User: The target is a viral structural protein from Alphatristromavirus, possibly a single domain of it.

Target sequence: MIRVPIVSTDWFLCGIAVYNEKGKYVKPKIETINGYIDLHEYHLKEGNYWVVYVKCVYDLFDKRIEKLVGVRYMRVWRDGSTEIIRLWIVSDVNSMPSELPDFVKQAVLELW

Starting minibinder: MSEFMKELAKILGMSPEQFEELVRTQTPREVRFAIAEAIEEVFHREFGKDPSLDPILEQIKAEILAEFDKEMQ

All structures and binding changes here are a model's predictions, not observations.

For the first trial, does Q26H in the binder improve or worsen predicted binding?

Expert: It worsens it. The binder's Q26, in a loop, hydrogen-bonds to the backbone of target I89, whereas the H26 variant cannot be placed with confidence. Histidine's shorter, stiffer side chain may be unable to reproduce that bond. The starting design remains the parent sequence, the best so far, on which each trial builds.

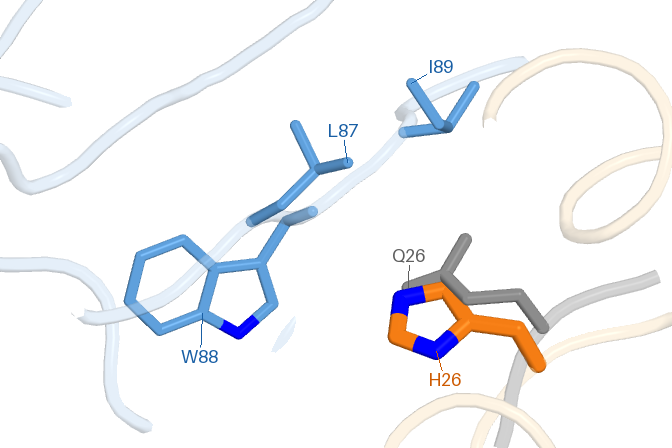
Q26H is shown near target L87, W88 and I89, with the old side chain gray, the new one orange and target residues blue. Throughout, dashed lines are the polar contacts of just the one model drawn; the text follows the consensus of the predictions, so the two can differ.

User: Up, down, or flat: predicted binding after F33E?

Expert: Far down. F33, on the binder's third helix, packs against target W11, K55, L68 and I89. With glutamate, no reliable binding arrangement emerges, probably because a charged group is a poor replacement for a ring on this largely nonpolar patch.

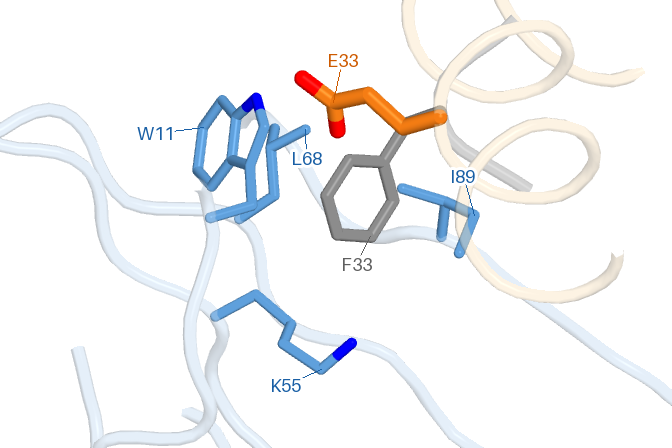
F33E is overlaid on the parent's pose beside target W11, K55, L68 and I89.

User: Does R45T reduce the binder's predicted affinity?

Expert: No, it leaves it about as is. R45, on helix 3, forms a salt bridge with target D38, while threonine makes no lasting contact. That bridge appears dispensable, but with nothing gained, the parent sequence keeps R45.

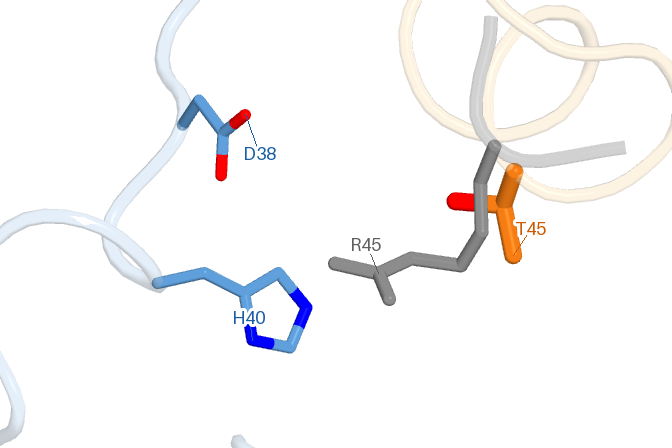
R45T is shown near target D38 and H40.

User: Can you tell me whether E40I improves or worsens modelled binding?

Expert: It worsens it greatly. E40, also on helix 3, rests against target Y36, and with isoleucine the complex becomes uncertain. Although isoleucine is more hydrophobic, its branched shape may fit poorly here; the contacts alone don't explain so large a drop.

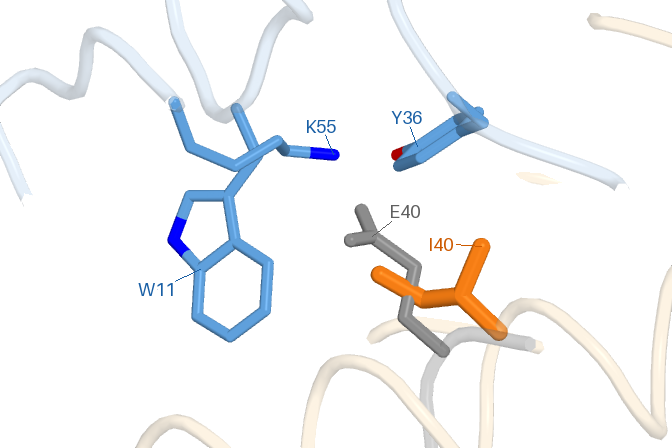
E40I is shown with target W11, Y36 and K55.

User: Is binding predicted to go up, down, or stay flat after E30K?

Expert: Down sharply. E30, early in helix 3, packs against target I89 and S91 and hydrogen-bonds to both the backbone and side chain of S91. The lysine variant has no dependable pose. Lysine cannot accept hydrogen bonds as a carboxylate does, which likely matters here.

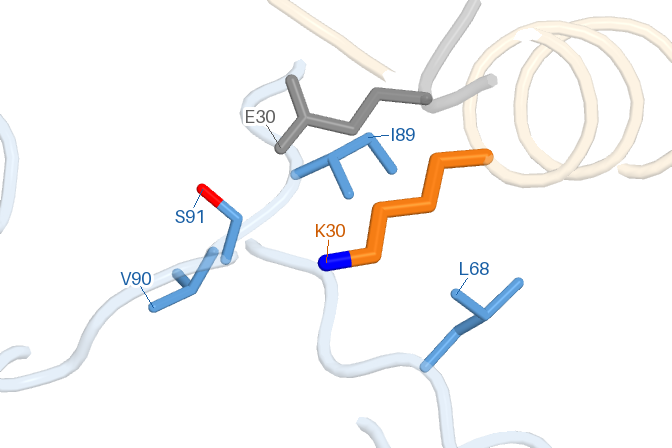
E30K is shown beside target L68, I89, V90 and S91.

User: Does G13Y reduce the expected affinity?

Expert: Yes, by a lot. The binder's G13 lies in a loop and only grazes target I84. With tyrosine, the model cannot settle on a complex. A bulky ring may crowd this spot or disturb the loop.

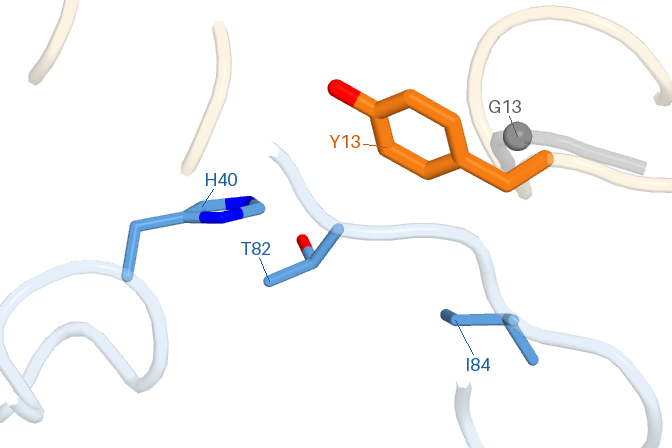
G13Y is overlaid on the parent's pose near target H40, T82 and I84.

User: Do G13N and K49M together improve or worsen predicted binding?

Expert: They improve it. Where G13 hardly reached the target, N13 hydrogen-bonds to the backbone of target T82 and makes a backbone-to-backbone bond with I84. In another binder loop, M49 packs on target Y36, as K49 did. The new bonds along the target's strand are a plausible cause, but this trial cannot separate the two substitutions. Both enter the parent sequence.

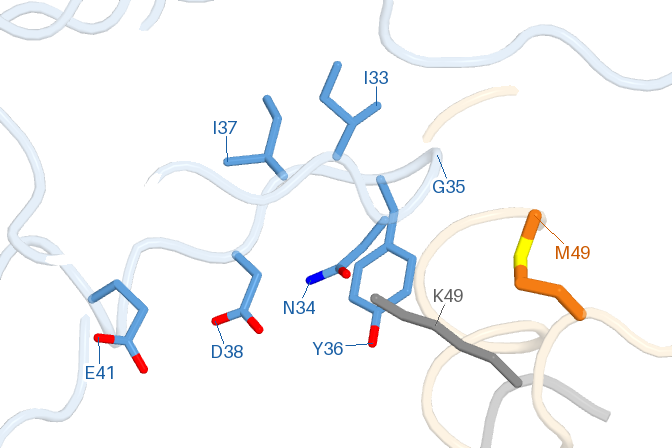
K49M is shown beside the target stretch from I33 to D38.

User: Up, down, or flat: modelled binding after Q26M?

Expert: Well down. The parent's Q26 hydrogen-bonds to the backbone of target I89, and with methionine the binder's placement is doubtful. Methionine has similar length but no amide. Together with Q26H, this suggests that the position needs both glutamine's reach and its polar tip.

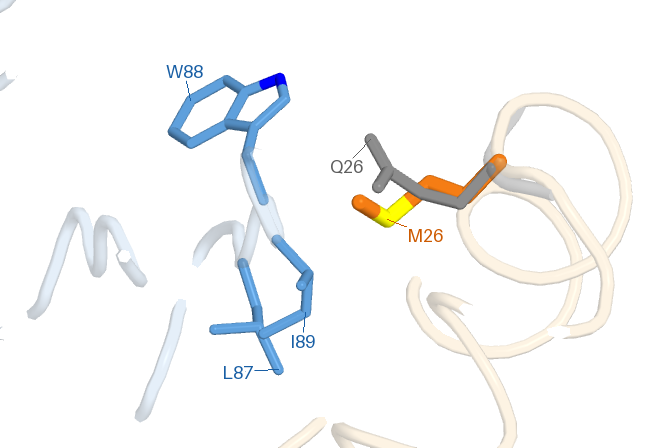
Q26M is overlaid on the parent's pose beside target L87, W88 and I89.

User: Does R29W lower the predicted affinity?

Expert: Yes, substantially. R29, on helix 3, only brushes target L68 and S91 in this parent sequence, though it paired with target E66 in the starting design. Tryptophan yields no trustworthy pose. Its rigid bulk or the lost charge could be responsible, but such light contacts leave the cause open.

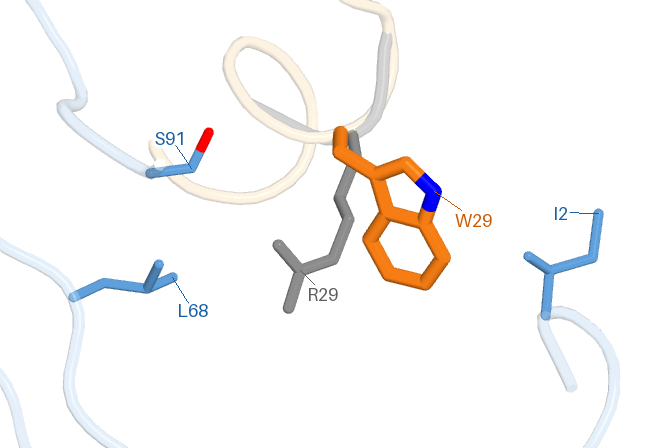
R29W is overlaid on the parent's pose near target I2, L68 and S91.

User: Is F33S expected to improve or worsen binding?

Expert: To worsen it severely. Serine is too small to replace the ring's packing against target W11, K55, L68 and I89, and no convincing complex forms. Since charged and neutral polar replacements both fare badly, the large nonpolar surface of F33 is probably what counts.

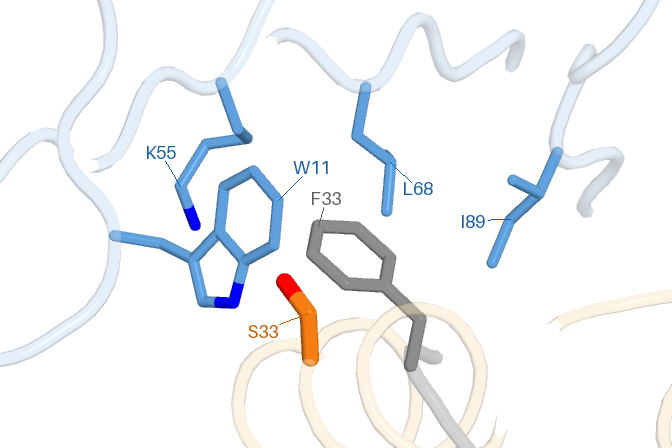
F33S is shown with target W11, K55, L68 and I89.

User: Up, down, or flat: predicted binding after Q18M with E30K?

Expert: Far down. In the parent sequence, Q18 on helix 2 packs against target I85, while E30 packs on I89 and S91 and hydrogen-bonds to S91. The double variant cannot be positioned reliably. E30K alone already caused a large predicted loss, so this says little about Q18M.

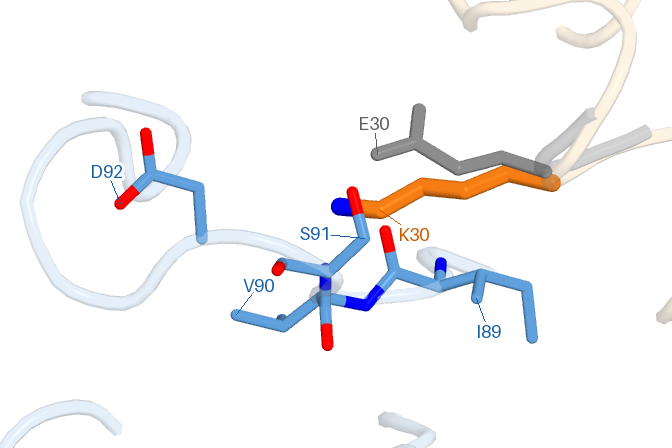
E30K is overlaid on the parent's pose near target I89, V90, S91 and D92.

User: Does E30R reduce the computed affinity?

Expert: Yes, greatly. Arginine replaces the glutamate that packs by target I89 and bonds to S91, and the pose again becomes uncertain. Both positive replacements point to a need for a hydrogen-bond acceptor or negative charge here.

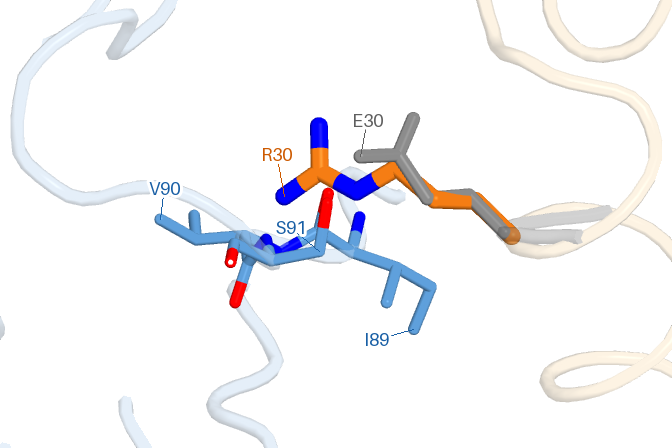
E30R is overlaid on the parent's pose beside target I89, V90 and S91.

User: Can you tell me whether E58I improves or worsens predicted binding?

Expert: It worsens it. E58, on helix 4, packs against and hydrogen-bonds to target T9, while lying near the similarly charged D10. Isoleucine holds no stable contact, and the binder shifts. Losing the T9 interaction seems to outweigh any relief from charge repulsion.

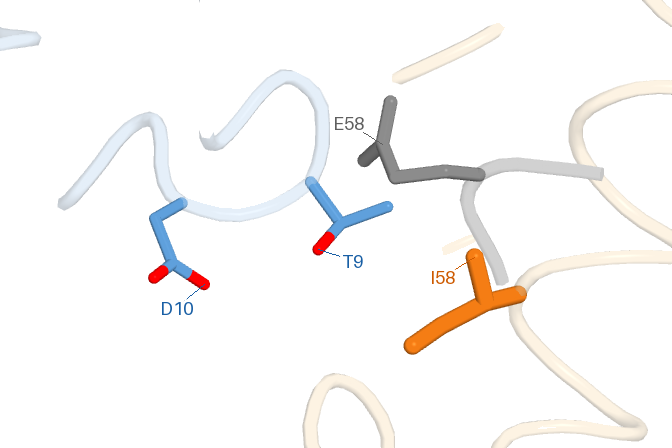
E58I is shown near target T9 and D10.

User: Does modelled binding go up, down, or stay flat after E21F?

Expert: Up. E21, on helix 2, scarcely meets target R86, whereas F21 packs against it. An aromatic face can lie along arginine's chain and flat charged group, which may explain the gain. The binder's Q26 also picks up packing on target W88. F21 joins the parent sequence.

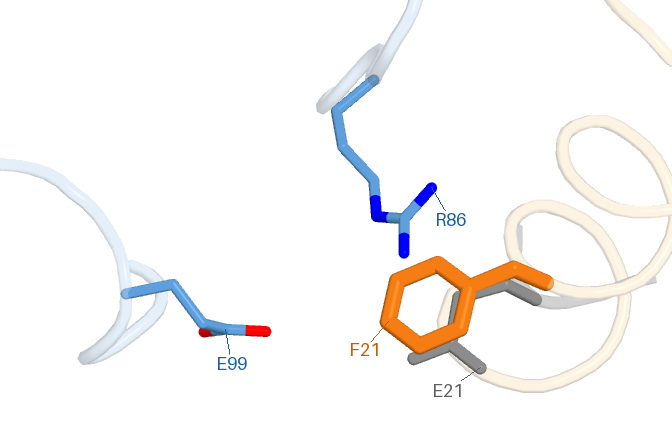
E21F is shown with target R86 and E99.

User: Does M49N reduce the predicted affinity?

Expert: Yes, it does. The loop residue M49 now only skims target N34 and G35. N49 packs on target Y36, and binder D54 gains a salt bridge with target R3. However, binder Q26 and E37 lose their packing on target W88 and K55, respectively. Those distant losses may outweigh the gains, so M49 stays.

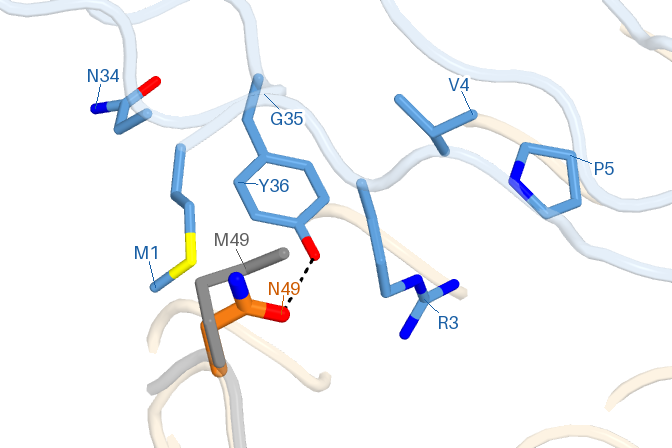
M49N is shown near target R3, N34, G35 and Y36.

User: Do E41F and H44F together improve or worsen expected binding?

Expert: They worsen it considerably. On helix 3, E41 trades its salt bridge with target R72 for phenylalanine packing on R3, and position 44 moves from target Y36 to P5. Binder Q18, R29 and M49 gain contacts, but N13, M14 and L22 lose contacts with target T82, I84 and L87. The new packing apparently fails to compensate, though neither substitution can be blamed alone.

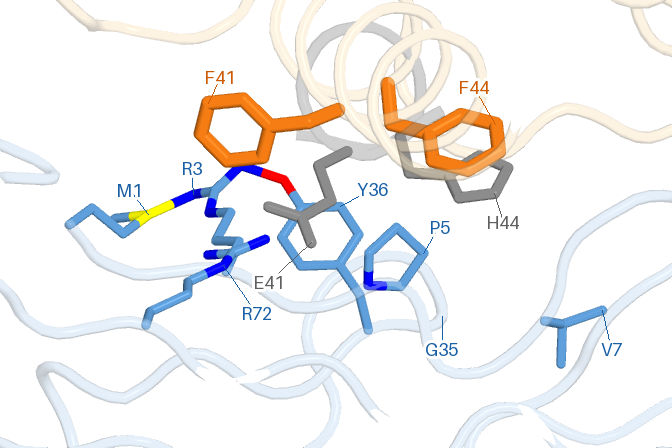
E41F and H44F are shown with target R3, P5, Y36 and R72.

User: Up, down, or flat: predicted binding after L22W?

Expert: Steeply down. L22, on helix 2, packs against target L87, and the tryptophan variant finds no well-defined position. This leucine pairing probably leaves too little room for a double ring.

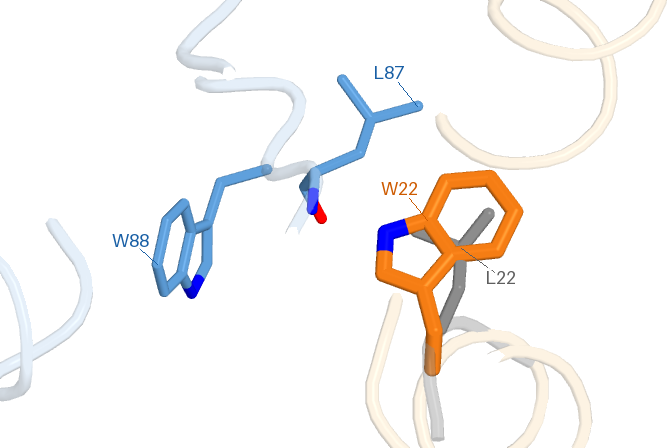
L22W is overlaid on the parent's pose beside target L87 and W88.

User: Does Q18S reduce the modelled affinity?

Expert: No, it raises it greatly. In this parent sequence, Q18 hydrogen-bonds to target E83 and packs on I85. S18 instead hydrogen-bonds to the backbone of I85 and to R86. Its short side chain may let helix 2 sit snugly against the strand, with less flexibility to give up on binding. S18 is carried forward.

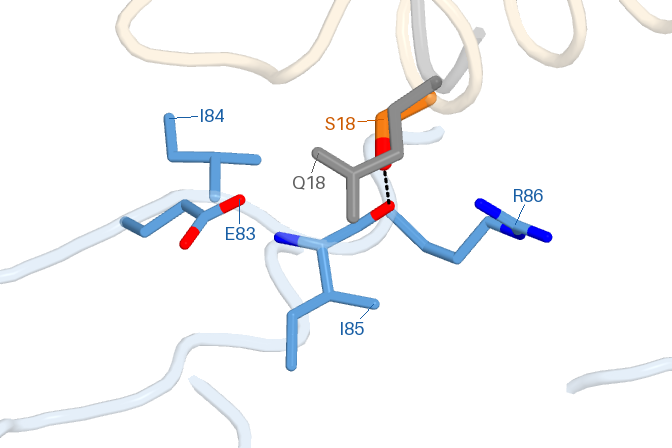
Q18S is shown beside target E83, I84, I85 and R86.

User: Can you tell me whether L12F improves or worsens predicted binding?

Expert: Neither; it looks neutral. L12, on helix 1, makes only glancing contact with target I84 and L87. F12 packs on L87 and binder A34 gains packing on target I89, but binder N13 loses a hydrogen bond to target T82. These changes may cancel, and L12 stays.

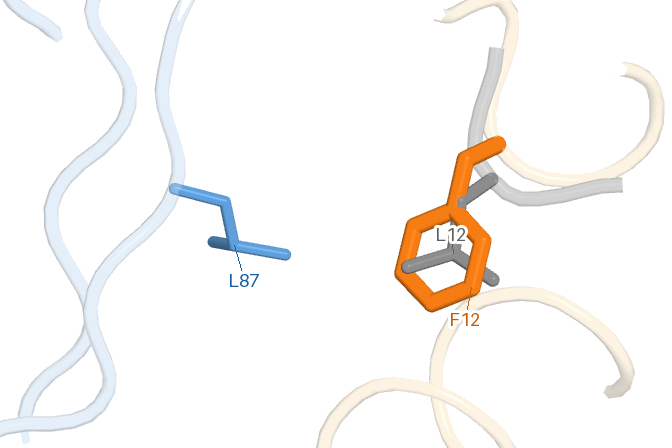
L12F is shown next to target L87.

User: Which design is best overall, and what does this target want from a binder?

Expert: The best carries G13N, Q18S, E21F and K49M. It is predicted to bind far better than the starting design, with a confidently modelled interface.

Final sequence: MSEFMKELAKILNMSPESFEFLVRTQTPREVRFAIAEAIEEVFHREFGMDPSLDPILEQIKAEILAEFDKEMQ

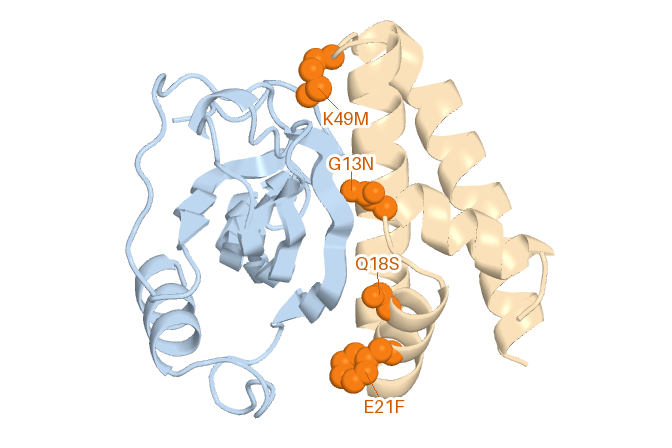
The final complex shows the target in pale blue, the binder in pale orange and the side chains that differ from the start as orange spheres.

The predictions favor well-placed hydrogen bonds along the target's T82 to S91 stretch. On the binder, that means asparagine at 13 for T82 and I84, a small hydroxyl at 18 for I85 and R86, glutamine at 26 for the I89 backbone, and glutamate at 30 for S91. N13 was only tried together with M49, so its share is uncertain.

They also favor fitted nonpolar packing: binder F21 on target R86, L22 on L87, and F33 on W11, K55, L68 and I89. Binder E37 forms salt bridges with target K55 and R72, and E41 with R72, while H44 rests on Y36, though none of these was changed alone. Positions 12 and 45 tolerate the substitutions tried.

The predictions argue against large aromatics at binder positions 13, 22 and 29, positive charge at 30, polar replacements at 33, histidine or methionine at 26, asparagine at 49, and phenylalanines at both 41 and 44. They also favor keeping E40 and E58 over isoleucine, even though both lie near the target's negatively charged D10.